Target, an SsgA family sporulation/cell division regulator from Pseudonocardia: MTENTKTDSVQQDMFAVLHGQETPLLTRWTYRADDPFAVMMSIARPSGRWIDWLISRDLVDEGLTAPAGIGDVRLTPFTDDEFDVLEVKIGDDEGFASLEFDRDLIERFLDATYEIVAAGAESTVIDVEAEIEKITNSCAG

Starting binder, a nanobody (VHH): QVQLVESGGGLVQAGGSLRLSCAASGFTFDDSVMYWYRQAPGKEREWVAAIQGPRNLREYADSVKGRFTISRDNAKNTVYLQMNSLKPEDTAVYYCYVKWNGEYWGQGTQVTVSA

The two are predicted to dock like this:
Amino acid sequence: MTENTKTDSVQQDMFAVLHGQETPLLTRWTYRADDPFAVMMSIARPSGRWIDWLISRDLVDEGLTAPAGIGDVRLTPFTDDEFDVLEVKIGDDEGFASLEFDRDLIERFLDATYEIVAAGAESTVIDVEAEIEKITNSCAG
Amino acid sequence: QVQLVESGGGLVQAGGSLRLSCAASGFTFDDSVMYWYRQAPGKEREWVAAIQGPRNLREYADSVKGRFTISRDNAKNTVYLQMNSLKPEDTAVYYCYVKWNGEYWGQGTQVTVSA
């Protein structure tokens, strides 16, 4: 807009296809420069509430070309009927949900995040000495 | 600059049909989620329908399922809302919306459905 020539965040809505369902599920992906190592995937519930998943930006990027992740978040690229898909599995010991996204949309989102904080430049936006005083157990978010 | 311009609103009798258009520019239209919202006088703005390309994934509010159809024409950077079997309760200002590195709304187009 008029006075805001610099963006500290990017947000993008994306439909996911939940495995076993035909109706798409709305999600919202958010990146903030003050949490430069992570992206937030928010999932809309029927109740109108959002469930947030914090995911490493590097993990998402890796998942665009090869299976990535071994824990609560696992990403697998594949092609289905000429569409490039990213499968995002999320969950715990009791089960996983599998969400399928258009891989091009995920890539566009990542590109927008890299325009804010370039790959490899994440530590330049964090003052390491100042963050030692603030506990480094949260990866900026 | 992201710009959204709605058109096609008007006065129509109950049971009639109307087609709204939203011309979009200033962003990557082909694979964005595009939305229609509406706001009746004295009410909060409510979601109506959404579409995401290129696979044309669509979703609708329960109140309009079976009557409204959202579609898109990527060559024209335009989203449509075909409204059939219109009811007086569909009377509202209809807005096009996109979330693309920010939130952007069109100016709205008035739809009035008379009994």
């Amino acid at each position: 807009m008029t006075e805001n020539t610099k963006t500290d965040s990017v947000q993008q809505d994306m439909f996911a296809v939940l495995h076993g369902q035909e109706t798409p599920l709305l999600t919202r992906w958010t990146y903030r420069a003050d949490d430069p190592f992570a992206v937030m995937m928010s999932i809309a519930r029927p109740s109108g509430r959002w469930i947030d998943w914090l995911i490493s930006r590097d993990l998402v990027d890796e998942g665009l070309t090869a299976p990535a992740g071994i824990g609560d978040v696992r990403l697998t690229p594949f092609t289905d009927d000429e569409f490039d898909v990213l499968e995002v599995k999320i969950g715990d010991d009791e089960g996983f949900a599998s969400l399928e996204f258009d891989r091009d949309l995920i890539e566009r989102f990542l590109d927008a995040t890299y325009e804010i904080v370039a790959a490899g430049a994440e530590s330049t936006v964090i003052d390491v000495e100042a963050e030692i005083e603030k506990i480094t157990n949260s990866c900026a978010g | 600059q992201v710009q959204l311009v709605e058109s096609g609103g008007g006065l129509v009798q109950a049971g009639g049909s109307l087609r709204l258009s939203c011309a979009a520019s200033g962003f990557t239209f082909d694979d964005s989620v595009m939305y229609w919202y509406r706001q009746a006088p004295g009410k909060e703005r409510e979601w109506v329908a959404a579409i995401q390309g290129p696979r044309n994934l669509r979703e609708y509010a329960d109140s309009v399922k079976g009557r409204f159809t959202i579609s898109r024409d990527n060559a024209k950077n335009t989203v449509y809302l075909q409204m059939n079997s219109l009811k007086p309760e569909d009377t509202a200002v209809y807005y096009c919306y996109v979330k693309w590195n920010g939130e952007y709304w069109g100016q709205g187009t008035q739809v009035t459905v008379s009994a």

Residues are numbered sequentially along each chain, not by an antibody scheme. The site combines a strand surface, including target Q11, D13, F15 and R28, with a helix carrying L105 and R108. At the start, the nanobody's CDR1 reaches D13 and the helix, CDR2 gathers around F15, and CDR3 lies along Q11. All structures and effects on binding here come from computer prediction, not from measurement.

## Design 1: position 99

Problem: What does K99->N in CDR3 do?

Solution: It is predicted to boost binding. Binder K99 hydrogen-bonds to target Q11 but puts a positive charge near R28. N99 keeps the Q11 bond and adds side-chain and backbone bonds with D13. A neutral amide probably suits this spot between opposite charges. The result becomes the parent sequence, the best so far, on which further swaps are made.

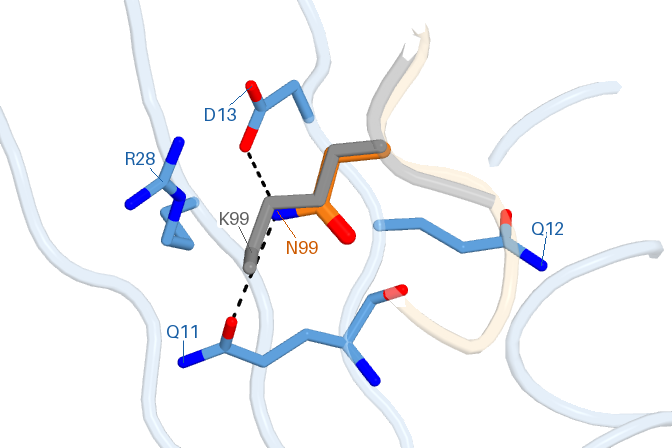
K99->N near target Q11, D13 and R28, with the old side chain gray, the new one orange and target residues blue. The close-ups each come from a single predicted structure, whose polar contacts are dashed; some don't hold up in repeat predictions, and the text doesn't count them.

## Design 2: position 55

Problem: How does R55->Y in CDR2 compare?

Solution: It ranks about the same, so R55 stays. The tyrosine keeps contact with target F83 and rests against D102, but forfeits arginine's salt bridge to that residue. New contacts elsewhere, including a salt bridge from binder E103 to target R28, may compensate.

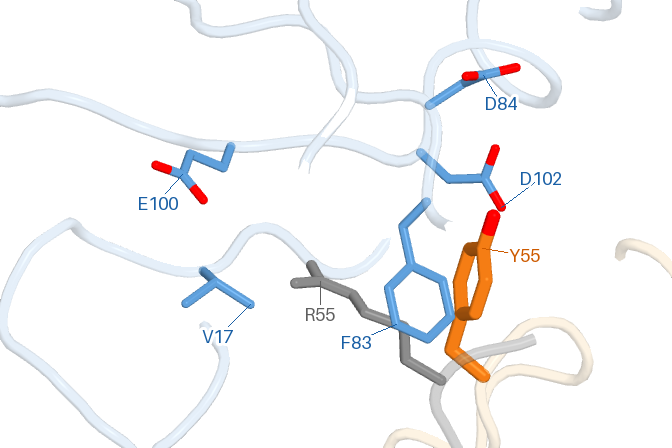
R55->Y beside target F83, E100 and D102.

## Design 3: positions 28 and 100

Problem: What follows from T28->W + W100->R?

Solution: The calculation strongly favors the pair, and both swaps enter the parent sequence. Binder T28 in CDR1 and W100 in CDR3 each give up contact with target R108. W28 finds no lasting partner, while R100 lies against Q12. Elsewhere, binder D31 gains a backbone hydrogen bond to Q12 and P54 reaches L105, though some contacts with D13, F15 and D102 lapse. The loops may seat better overall, but neither swap can be credited alone.

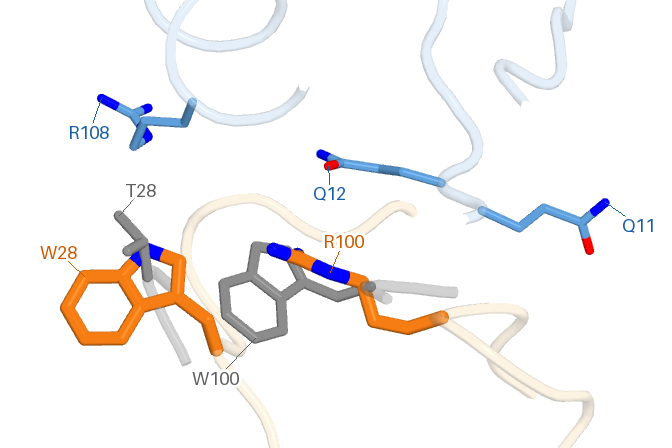
T28->W + W100->R with target Q11, Q12 and R108.

## Design 4: positions 31 and 54

Problem: How does D31->W + P54->K fare by the target helix?

Solution: Affinity is expected to fall sharply, and the pair is dropped. W31 in CDR1 still touches target L105 and R108 but cannot form aspartate's salt bridge with R108. K54 in CDR2 pairs with D102 and D104, yet loses proline's contact with L105. The new charge pairs apparently do not repay those losses.

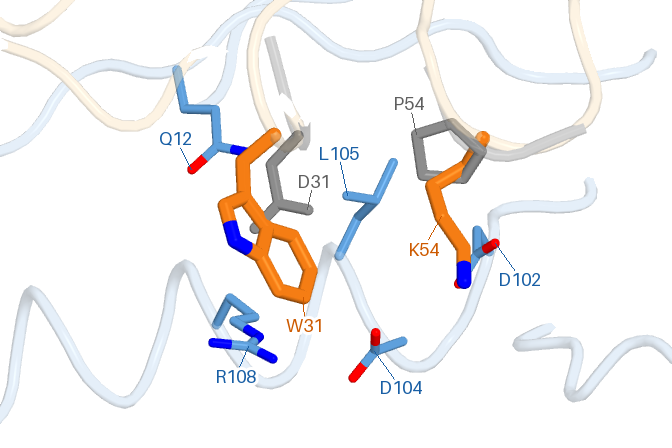
D31->W + P54->K near target D102, D104, L105 and R108.

## Design 5: positions 35 and 51

Problem: What is the effect of Y35->L + I51->V?

Solution: This design ranks worse and is set aside. Binder Y35 in CDR1 hydrogen-bonds to target D13 and leans on L26, whereas leucine, shorter and without a hydroxyl, hardly reaches either. Position 51 in CDR2 only grazes F15 before and after. Losing the tyrosine is the likelier cause, though it is not tested separately.

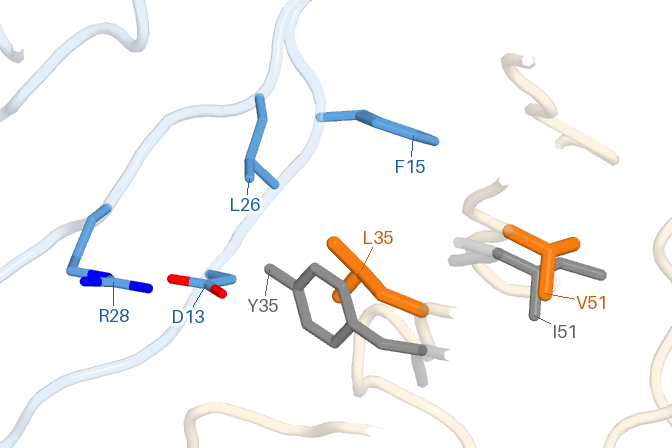
Y35->L + I51->V with target D13, F15, L26 and R28.

## Design 6: positions 52 and 101

Problem: What happens with Q52->Y + N101->D?

Solution: The pair is heavily disfavored by the calculation and is not kept. In the parent sequence, Q52 in CDR2 hydrogen-bonds to the backbone of target F15 and touches L105, while N101 in CDR3 bonds to the backbone of Q11. The variant cannot be placed reliably on the target, so its contacts offer no explanation. Either amide may be an anchor.

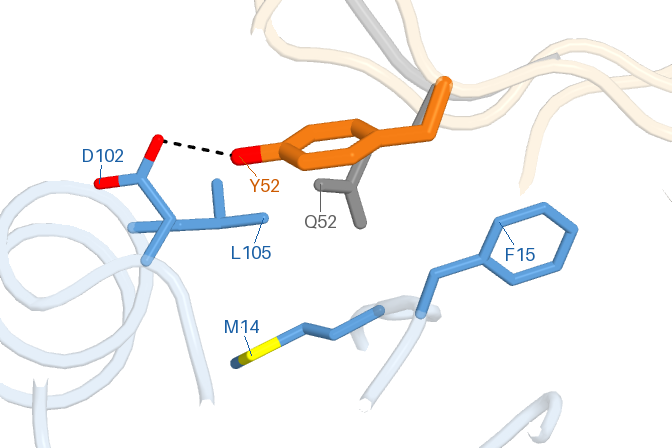
Q52->Y with target M14, F15, D102 and L105.

## Design 7: positions 28 and 58

Problem: Where does W28->N + R58->T land?

Solution: Predicted binding is essentially unchanged, and the parent sequence stands. Binder position 28 has no consistent target contact with either side chain, and position 58 in CDR2 merely brushes F15 and P24 in both forms. Such peripheral positions plausibly tolerate smaller residues.

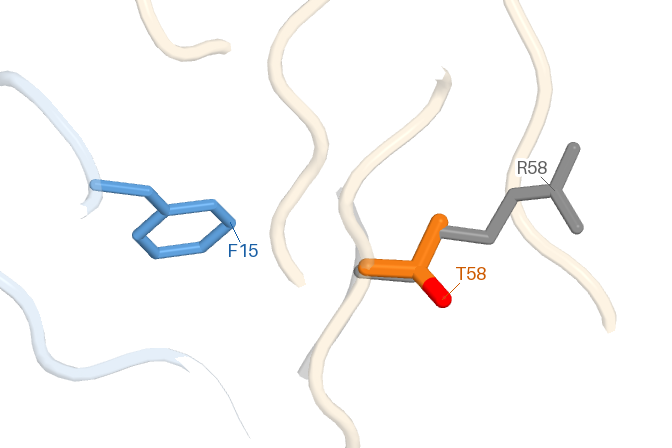
R58->T near target F15.

## Design 8: positions 35 and 59

Problem: What comes of Y35->W + E59->F?

Solution: The pair is predicted to diminish binding greatly and is discarded. Binder W35 touches target D13, F15 and L26 but loses the hydrogen bond to D13. F59 in CDR2 presses on F15 and P24, which glutamate only skims. Meanwhile binder D31 loses its hold on Q12 and L105, and V33 leaves D13. The added bulk may push CDR1 out of place.

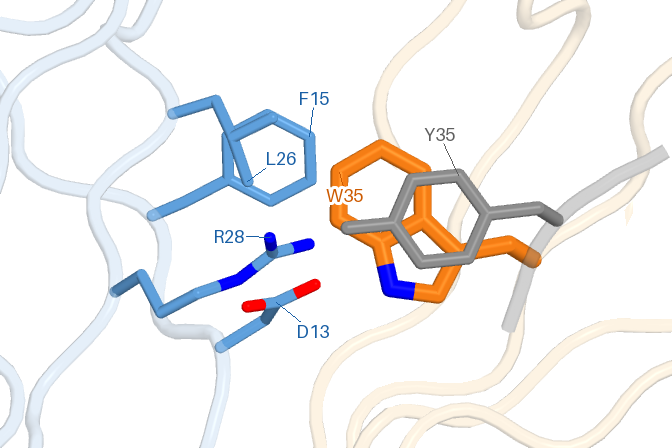
Y35->W among target D13, F15, L26 and R28.

## Design 9: positions 28 and 53

Problem: How does W28->N + G53->K rank?

Solution: It ranks better and becomes the parent sequence. Neither position touches the target consistently, before or after. Elsewhere in CDR2, A50 regains target F15, while R55 meets D102 and forms a salt bridge with E100. Since W28->N also appears in the neutral design 7, replacing the flexible glycine may be what helps, perhaps by reshaping CDR2, but no design isolates that swap.

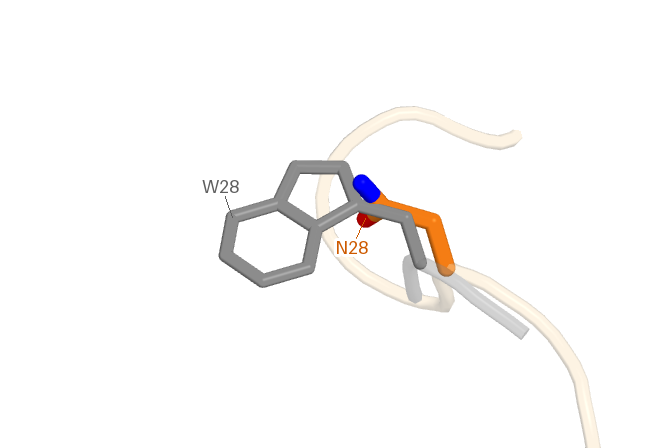
W28->N, with no target residue close enough to be drawn.

## Design 10: position 50

Problem: What does A50->W in CDR2 do?

Solution: It is expected to reduce affinity, so alanine stays. Tryptophan keeps contact with target F15 and adds P24, and binder Y35 now touches F15 too. However, binder L57 loses F15, Y35 loses L26 and V33 loses M14. The large ring seems to crowd neighbors that already fit.

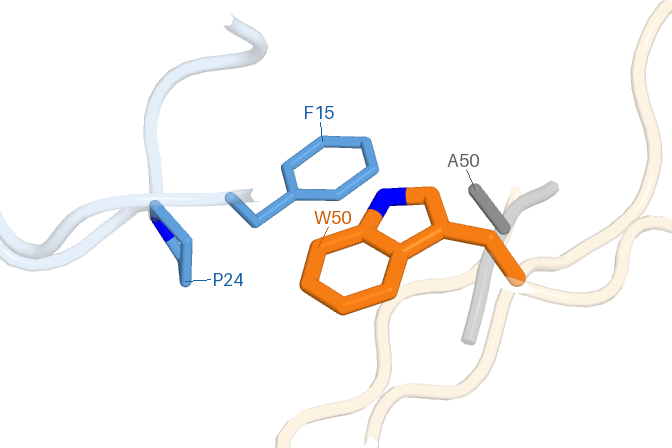
A50->W beside target F15 and P24.

## Design 11: positions 33 and 99

Problem: How does V33->I + N99->H compare?

Solution: The calculation shows no clear preference, and neither swap is adopted. I33 in CDR1 adds target F15 to valine's contacts with D13 and M14. H99 keeps a hydrogen bond to D13 and trades the one with Q11 for one with R28, while binder Y97 loses its own bond to R28. Gains and losses appear to cancel, and histidine, polar and mostly uncharged, seems a workable stand-in.

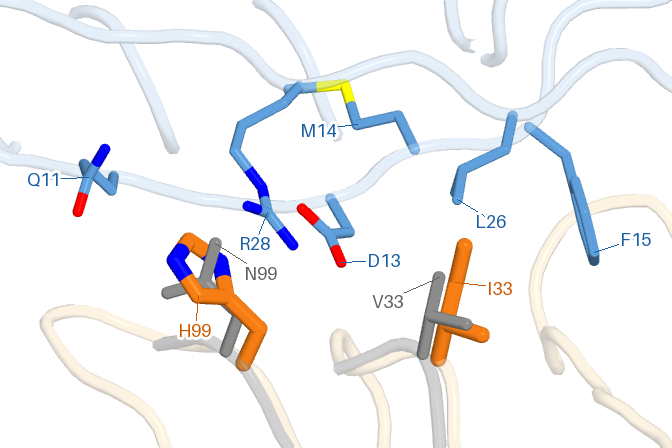
V33->I + N99->H with target Q11, D13, M14, F15 and R28.

## Design 12: positions 54 and 97

Problem: What results from P54->L + Y97->V?

Solution: Predicted binding weakens, and the parent sequence is retained. Binder L54 touches target D102 and L105 just as proline does, but V97 in CDR3 cannot make tyrosine's hydrogen bond to R28. Binder Q52, R55 and E59 also shed contacts. The missing hydroxyl, a CDR2 loosened without proline, or both could be responsible.

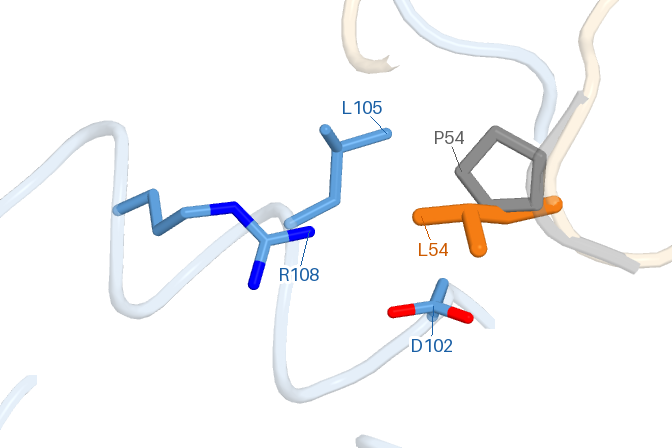
P54->L near target D102, L105 and R108.

## Design 13: positions 31 and 99

Problem: What is the outcome of D31->I + N99->D?

Solution: The design ranks far worse and goes no further. Binder I31 still lies on target L105 and R108 but loses the R108 salt bridge and the backbone bond to Q12. D99 gains a salt bridge with R28, yet gives up the hydrogen bond to D13 and sets a negative charge beside it. Both swaps plausibly spoil the charge match.

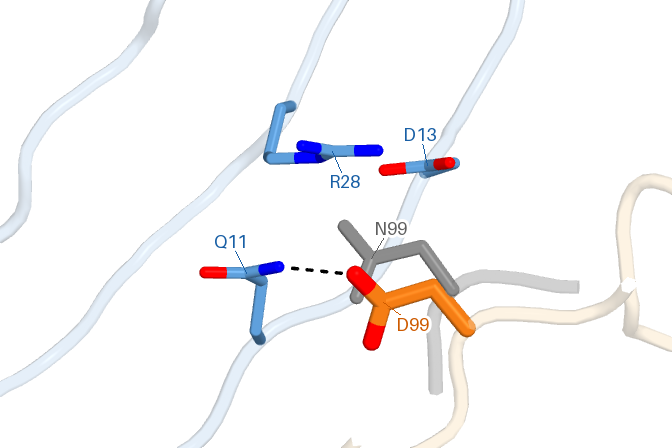
N99->D among target Q11, D13 and R28.

## Design 14: position 104

Problem: What does Y104->F in CDR3 do?

Solution: The ranking hardly moves, so Y104 remains. Neither ring makes lasting contact with the target, which probably leaves the hydroxyl little to contribute.

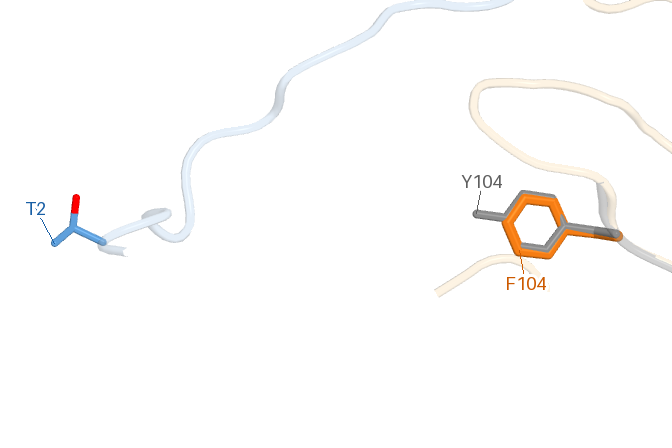
Y104->F with target T2.

## Design 15: positions 31 and 57

Problem: How does D31->S + L57->V fare?

Solution: It is disfavored by the calculation and is not carried forward. Binder S31 keeps the backbone bond to target Q12 but loses L105 and R108, salt bridge included. V57 in CDR2 still touches F15 and P24 but falls short of V17. Each smaller side chain gives up contact, so both may contribute.

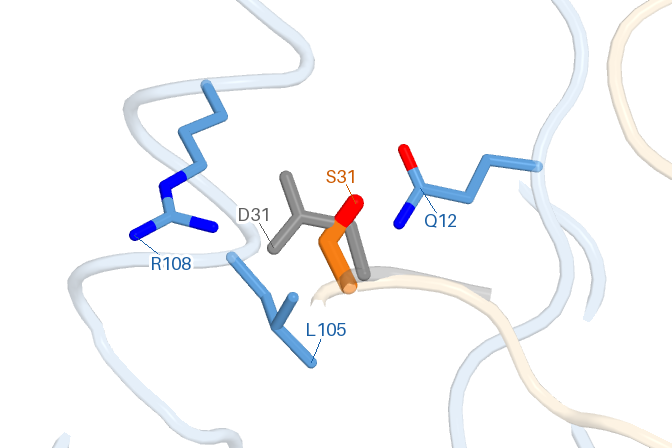
D31->S near target Q12, L105 and R108.

## What the target wants

The best overall is design 9, which differs from the start by T28->N + G53->K + K99->N + W100->R. It ranks far better than the start, and its interface is predicted with confidence.

Final sequence: QVQLVESGGGLVQAGGSLRLSCAASGFNFDDSVMYWYRQAPGKEREWVAAIQKPRNLREYADSVKGRFTISRDNAKNTVYLQMNSLKPEDTAVYYCYVNRNGEYWGQGTQVTVSA

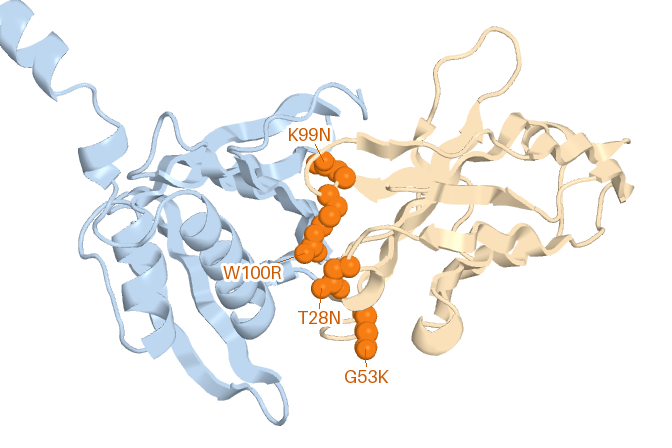
The whole final complex, with the target pale blue, the binder pale orange and side chains that differ from the start as orange spheres.

Along the target strands, the predictions favor neutral hydrogen-bonding side chains: binder N99 facing Q11 and D13, Y35 reaching D13, Y97 reaching R28, and Q52 and N101 meeting the target backbone. At the helix they favor aspartate at binder position 31, opposite R108, with P54 against L105. Around target F15, they prefer a small A50 and a leucine at 57 that extends to V17 and P24. K53 and R100 belong to favored pairs, though their individual roles are uncertain, and binder positions 28, 55, 58 and 104 appear tolerant.

The predictions argue against a charge at binder position 99, losing the acid at 31, removing the hydroxyl at 35 or 97, and forcing tryptophan in beside target F15. Most of this evidence comes from paired swaps, with only K99->N and A50->W shifting the ranking on their own.